User: What chemical problem does this site on the carboxymuconolactone decarboxylase-like domain-containing protein pose for a minibinder?

Expert: Its helices and loops mix charged side chains, greasy patches and exposed backbone, so a binder has to cover the nonpolar parts while finding partners for the polar ones. All structures and binding outcomes here are computed, not measured.

User: Here are the sequences, with the binder as our first baseline.

Target: MSRRMPIVNREELSPEQQAAYDEVAGIRGRPPEVGPSSVMIHNPVMAAQVNRLSAFLMTDIDLPEKFKRLAAIFAARSIDCRYVWNAHAAAGRRAGLDDALVDAIRDKKSLPVMEPDVAAAVRYGSELTGQNKVSQETFDAAVAALGYQGTTEFTTVMGYFRLVGLNANAGEIDLPDDRTETELPV

Starting binder: MVTIKDVLEAVKNGNIEKGVEYVKEIIKPLSEKRLEKIVKVLEEMLKEGNLSERTFYDDIFVL

Here is the predicted structure of the unmutated complex.
């Protein structure tokens, strides 16, 4: 089955586009020929901007890894993105998200008992992605758990992975053959 | 060319320093903070026995 988005040929790019392509490849540790990066690289300068933000969000912000992954799986679930789900659910379990929680989000089932900070973030993510608004009560609980900085970082990571996920969905990007996570039902 | 497979093999053989050298060849730019995160992930993978490219990519590179 052919790819919807063809693999970008670096050699056909202008010198400026080649430099941006190479920056993306360096950030990612490999050429952008798989995954959502293989879609976004059709504009190499734009893709470089996206990858700089990705590296910053995944490395430099204070939000703990567990909450970064929780934000990502809410983003994926909210737009039915199997690609983003697959990677971040797997990594989320390793980062300390309970299997019961991840499975409940995947299957749209009743949520398990959660630690208060996780419960606050889950409620926040559910309202924001489901209703595009957050009640004052839910917002206050998120701030109590994460602070204003952590709440904004959680929101930003969630929005970032909706950006990535829309590209994956639009490009019909295949899941990796060596995946270990259960596919998101859609 | 050095790849993530070379990183994982060096770490599996107990040579973290060589693995770090390989990471520095592959990932550019590489801040000190990002290197620390990558080393932490590699150490956890070794401890848990899941030194695979898939786990490494999911934990480090997923966009």
């Amino acid at each position: 089955m052919s790819r919807r988005m063809p693999i970008v040929n670096r050699e056909e790019l202008s010198p400026e586009q080649q430099a941006a392509y190479d920056e993306v490849a360096g950030i990612r540790g490999r050429p952008p020929e798989v995954g959502p990066s293989s879609v976004m690289i059709h504009n190499p300068v734009m893709a470089a901007q996206v990858n700089r933000l990705s590296a910053f969000l995944m490395t430099d912000i204070d939000l703990p890894e567990k909450f970064k992954r929780l934000a990502a799986i809410f983003a994926a679930r909210s737009i039915d993105c199997r690609y983003v789900w697959n990677a971040h659910a797997a990594a989320g379990r390793r980062a300390g998200l309970d299997d019961a929680l991840v499975d409940a989000i995947r299957d749209k089932k009743s949520l398990p008992v959660m630690e208060p900070d996780v419960a606050a973030a889950v409620r926040y993510g559910s309202e924001l992605t489901g209703q595009n608004k957050v009640s004052q009560e839910t917002f206050d609980a998120a701030v109590a758990a994460l602070g204003y900085q952590g709440t904004t970082e959680f929101t930003t990571v969630m929005g970032y992975f909706r950006l990535v996920g829309l590209n994956a969905n639009a490009g019909e990007i295949d899941l990796p053959d060596d995946r270990t996570e259960t596919e998101l039902p859609v | 060319m050095v790849t993530i497979k070379d990183v994982l093999e060096a770490v599996k053989n107990g040579n973290i320093e060589k693995g770090v050298e390989y990471v520095k060849e592959i990932i550019k730019p590489l801040s000190e903070k990002r290197l620390e995160k990558i080393v932490k992930v590699l150490e956890e993978m070794l401890k848990e026995g899941n030194l695979s490219e898939r786990t490494f990519y999911d934990d480090i590179f997923v966009l």

What is your best estimate for the binder swap L63F: does it strengthen, weaken or preserve binding?

Expert: It weakens binding, by this estimate. Leu63, at the binder's C-terminus, rests against target Arg28 and Ser54, whereas phenylalanine leaves both for target Pro36. The larger, rigid ring may not fit where leucine sits, so Leu63 stays.

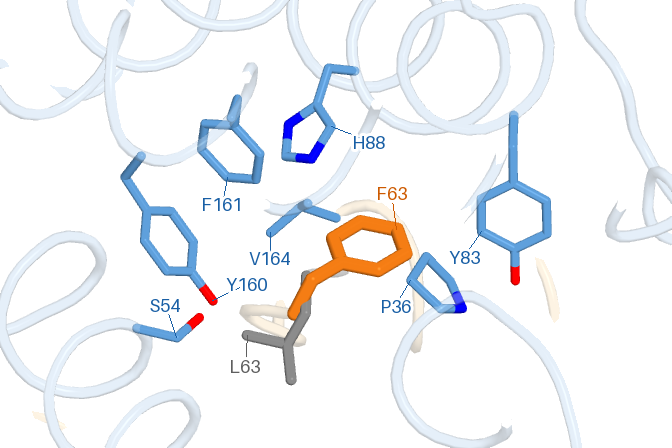
L63F near target Pro36, Ser54 and His88, with the old side chain gray, the new one orange and target residues blue. In every panel, a dashed line is a polar contact in that particular model; the text goes by what most predictions agree on, which may be fewer bonds.

User: If I27F and K28S were the only differences from the baseline, would binding remain the same?

Expert: No, it is predicted to increase. In this binder loop, Ile27 only grazes the target, while Phe27 lies against target Ile27, Arg28 and Gly29. Binder Ser28 keeps the backbone hydrogen bonds that lysine makes to target Gly26 and Ile27. Broader packing could help, as could removing a positive charge near the target's arginines, but neither swap is tested alone. Both enter the baseline.

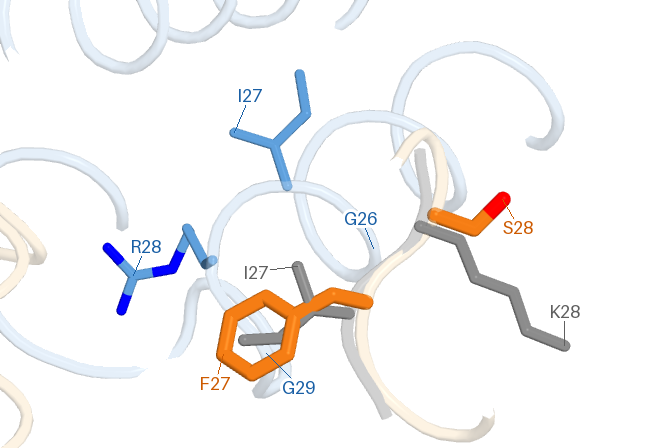
I27F and K28S beside target Gly26, Ile27, Arg28 and Gly29.

User: Explain how I60L changes binding.

Expert: It leaves predicted binding about as is. Either isomer, in the binder's fourth helix, touches target Met58, suggesting that the branch point matters little. A few contacts elsewhere drop away without apparent cost, and Ile60 remains.

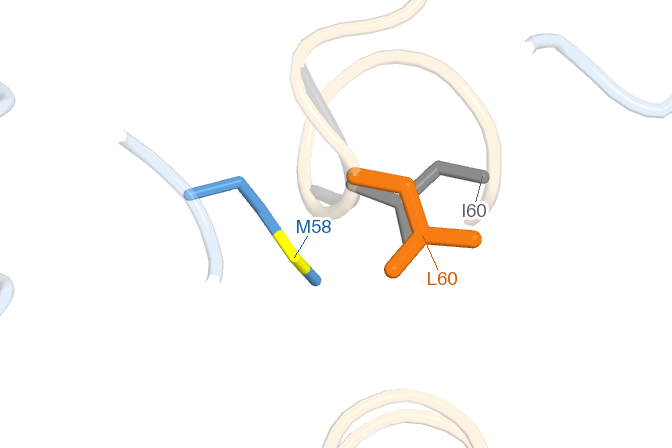
I60L next to target Met58.

User: Would you estimate that D59T with I60Y strengthens, weakens or preserves binding?

Expert: Weakens, by this estimate. Binder Thr59 keeps the backbone hydrogen bond to target Arg69, but replaces aspartate's salt bridge to target Arg94 with a plain hydrogen bond. Binder Tyr60 merely brushes target Met58, where isoleucine packs. Either the lost charge or the looser fit could be responsible, and the pair is dropped.

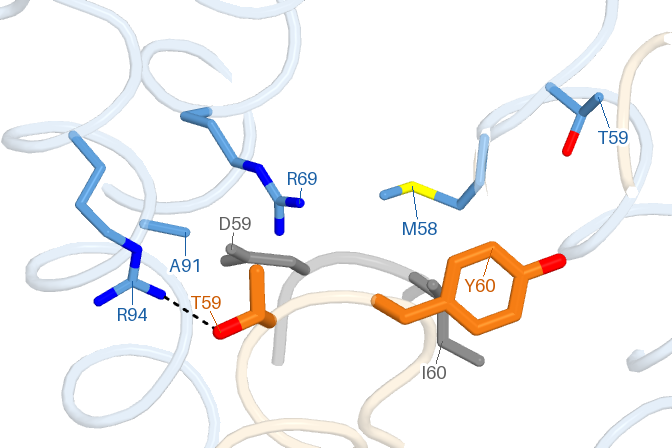
D59T and I60Y with target Met58, Thr59, Arg69 and Arg94.

User: With R34Q as the only difference, would binding hold steady?

Expert: No, it is expected to decrease. Arg34, in the binder's third helix, hydrogen-bonds to the backbone of target Ile27 and touches target Ala55 and Thr59. Glutamine keeps only the Thr59 contact. Being shorter and neutral, it probably serves that backbone carbonyl less well, so the baseline stands.

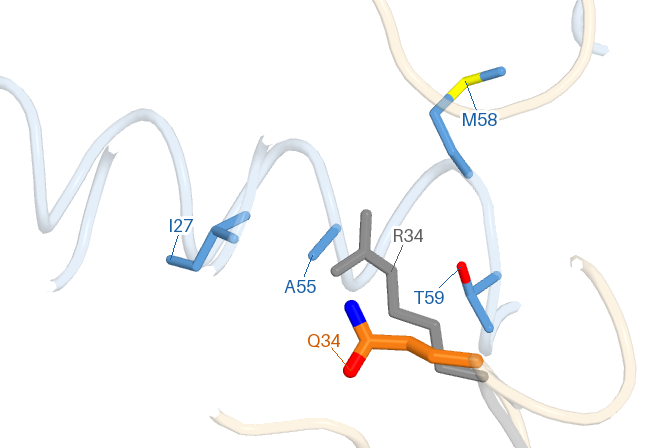
R34Q among target Ile27, Ala55 and Thr59.

User: Briefly, what does F61I do to binding?

Expert: Predicted binding stays about level. Phe61, in the binder's tail, lies against target Leu57, Met58, Lys68, Arg69, His88 and Phe161, with a backbone hydrogen bond to target Ser54. Isoleucine trades all that for contact with target Arg28. Binder Lys33 and Lys37 gain hydrogen bonds to target backbone, but the contacts don't really explain why so large a rearrangement costs so little. Phe61 is kept.

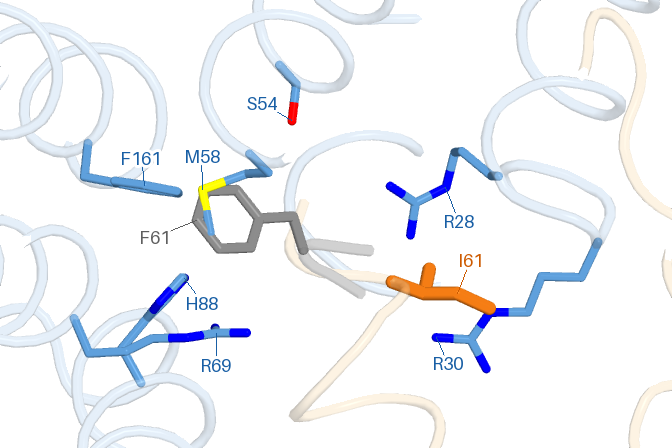
F61I with target Arg28, Met58, Arg69, His88 and Phe161.

User: What is your estimate for D58W: stronger, weaker or preserved?

Expert: Weaker, by this estimate. Asp58, in the binder's fourth helix, touches target Ala87 and makes a backbone hydrogen bond to target Arg69. Tryptophan keeps both and adds target Asn86 and Pro176, though binder Phe27 slips off target Ile27. The extra surface may not repay the loss of an acid near the target's arginines, and the swap is set aside.

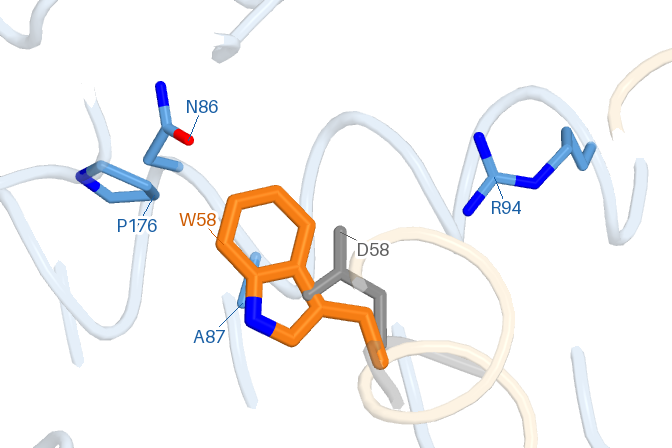
D58W near target Asn86, Ala87, Arg94 and Pro176.

User: If only V62I differed from the baseline, would binding remain the same?

Expert: Yes, roughly the same in the model. Val62 in the binder's tail touches target Arg28, whereas isoleucine touches target Met58, and neighboring binder Phe61 loses its hold on target Ser54 and Leu57. The tail seems able to settle in more than one way. Val62 stays.

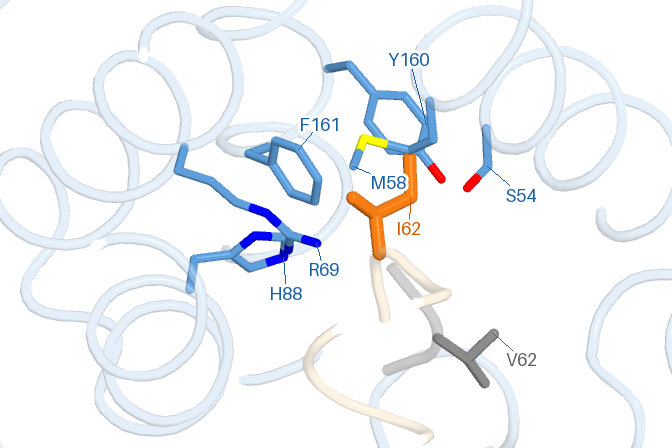
V62I, with the old binder laid onto the new pose, near target Ser54, Met58 and His88.

User: How does I26K change binding?

Expert: It erodes predicted binding. Both side chains, in the binder's second helix, touch target Gly29, so that contact doesn't explain the drop. Lysine may be unwelcome near target Arg28 and Arg30, or may support the adjoining binder loop less well, since binder Phe27 loses contact with target Ile27. Ile26 is retained.

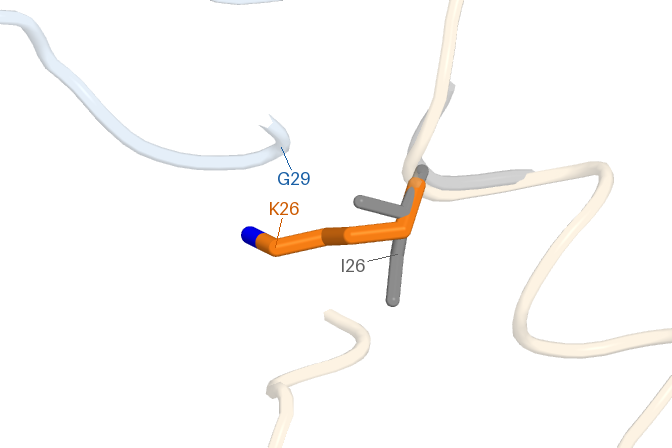
I26K beside target Gly29.

User: Does R54Y strengthen, weaken or preserve binding, as best you can estimate?

Expert: It weakens it, by this estimate. Arg54, in the binder's fourth helix, lies against target Pro176 and Asp178, and so does tyrosine. The neutral ring cannot complement the aspartate's charge, however, which may be the cost. Binder Thr55 also parts from target Arg94. The baseline is unchanged.

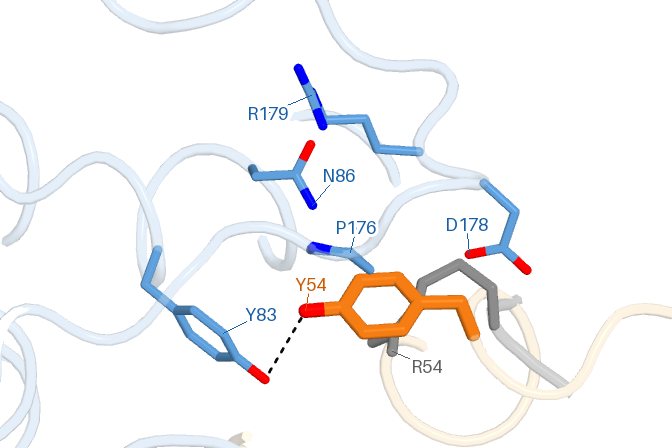
R54Y with target Pro176, Asp178 and Arg179.

User: And if R54F were the sole difference, would binding stay the same?

Expert: No, the model has it decreasing. Phenylalanine keeps arginine's contacts with target Pro176 and Asp178 and adds target Arg179. With both rings faring worse, tyrosine's hydroxyl is unlikely to be the problem. The position appears to prefer a flexible, positive side chain, and binder Arg54 stays.

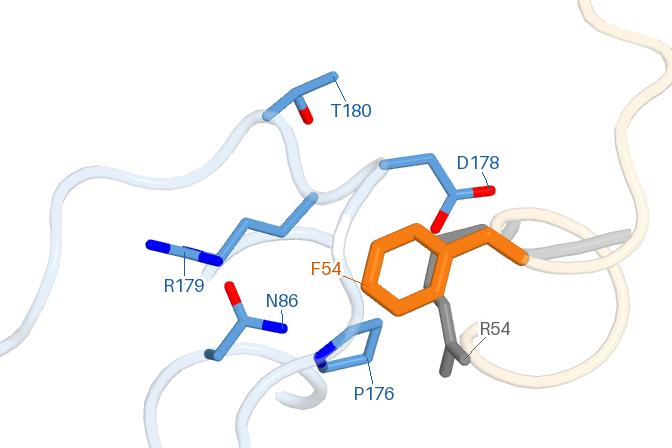
R54F alongside target Pro176, Asp178, Arg179 and Thr180.

User: Explain briefly how D58E changes binding.

Expert: It boosts predicted binding. Glutamate keeps aspartate's contacts with target Arg69 and Ala87 and adds a salt bridge to target Arg94, plausibly because one more methylene brings the carboxylate within reach. Binder Arg54 also gains a hydrogen bond to the backbone of target Asp178, though it now sits close to the like charge of Arg94. Set beside tryptophan, this suggests that well-placed charge matters more here than bulk. Glu58 joins the baseline.

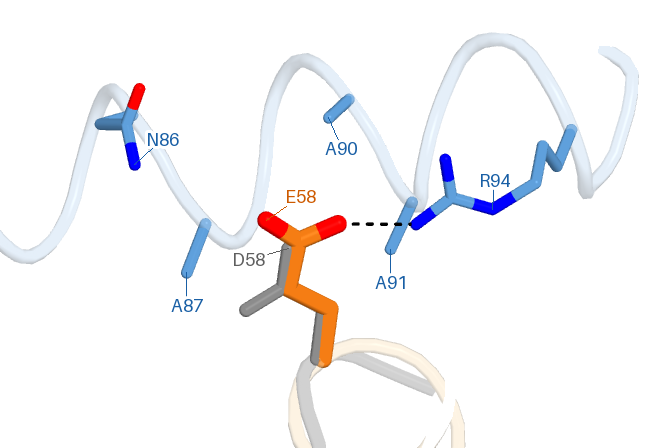
D58E with target Ala87, Ala90, Ala91 and Arg94.

User: What is your best estimate for Y57V together with F61L?

Expert: The pair weakens binding, by this estimate. Binder Val57 still touches target Arg30 but lacks tyrosine's hydrogen bond to the backbone of target Gly29. Binder Leu61 leaves phenylalanine's site around target Met58 and Phe161 for target Arg28. Isoleucine makes a similar move at little cost, which casts suspicion on losing the tyrosine, but this candidate cannot separate the two. Neither is kept.

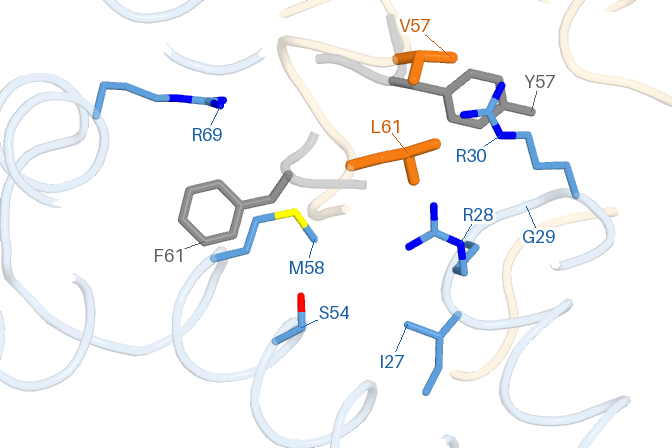
Y57V and F61L near target Arg28, Gly29, Arg30 and Met58.

User: If R34K were the only difference from the baseline, would binding remain the same?

Expert: No, it is predicted to increase. Lysine preserves arginine's hydrogen bond to the backbone of target Ile27 and adds contact with target Thr59, which arginine lacks in the current baseline. Binder Leu63 also picks up target Ala87. Given the glutamine result, a long, positive donor seems to suit this spot, and the slimmer lysine may fit better. Binder Lys34 is carried forward.

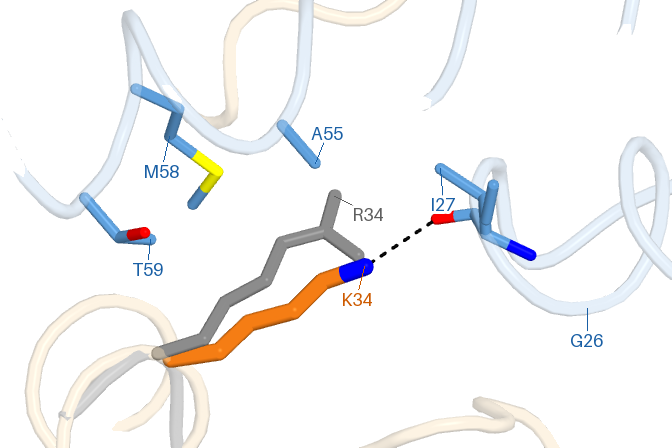
R34K among target Gly26, Ile27 and Thr59.

User: In short, how do D59P and F61L together change binding?

Expert: They erode predicted binding severely, and the model cannot place this candidate with confidence, so its contacts are unknown. In the baseline, binder Asp59 forms a salt bridge with target Arg94 and a backbone hydrogen bond to target Arg69, while binder Phe61 sits among target Met58, His88 and Phe161. Proline removes both the charge and the backbone NH and could distort the helix, but leucine may share the blame. Both are discarded.

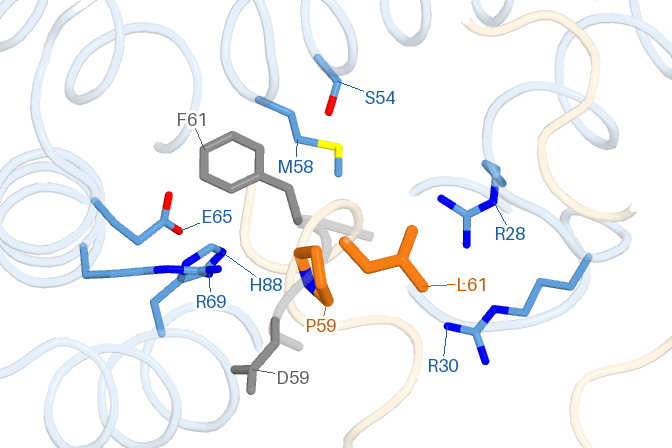
D59P and F61L, with the variant laid onto the earlier design's pose, near target Met58, Arg69 and His88.

User: Which design comes out best overall?

Expert: The one carrying I27F, K28S, R34K and D58E. It is predicted to bind far better than the starting binder, with a confidently modelled interface.

Final binder: MVTIKDVLEAVKNGNIEKGVEYVKEIFSPLSEKKLEKIVKVLEEMLKEGNLSERTFYEDIFVL

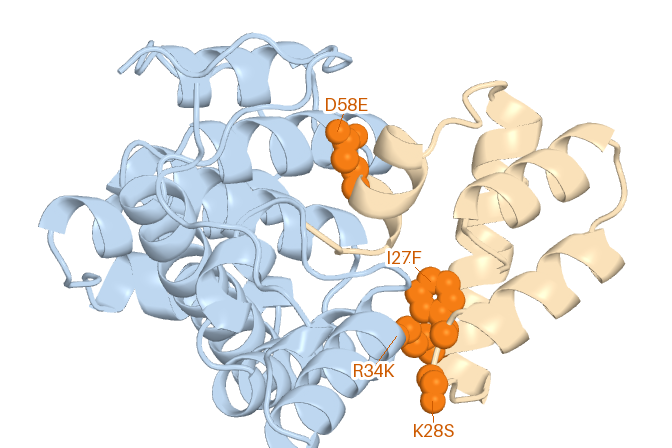
The whole final complex, with the target pale blue, the binder pale orange and side chains that differ from the start as orange spheres.

User: So what does this target want from a binder?

Expert: The predictions favor acids at binder positions 58 and 59, with glutamate at 58, both pairing with target Arg94. They favor positive side chains elsewhere: binder Lys34 reaching the backbone of target Ile27, and binder Arg54 beside target Asp178. Along the target stretch from Gly26 to Arg30, they favor binder Ile26, the Phe27 and Ser28 pair and, less certainly, Tyr57.

Binder residues 60 to 63 supply nonpolar packing. Similar aliphatic side chains are tolerated at 60 and 62, as is isoleucine in place of Phe61, while leucine is preferred to phenylalanine at 63.

The predictions argue against aromatic rings at 54, tryptophan at 58, lysine at 26 and glutamine at 34. Paired swaps that remove Asp59 or Tyr57 also fare worse, above all proline at 59 with leucine at 61. At this site, added bulk appears to be a poor substitute for a well-placed charge.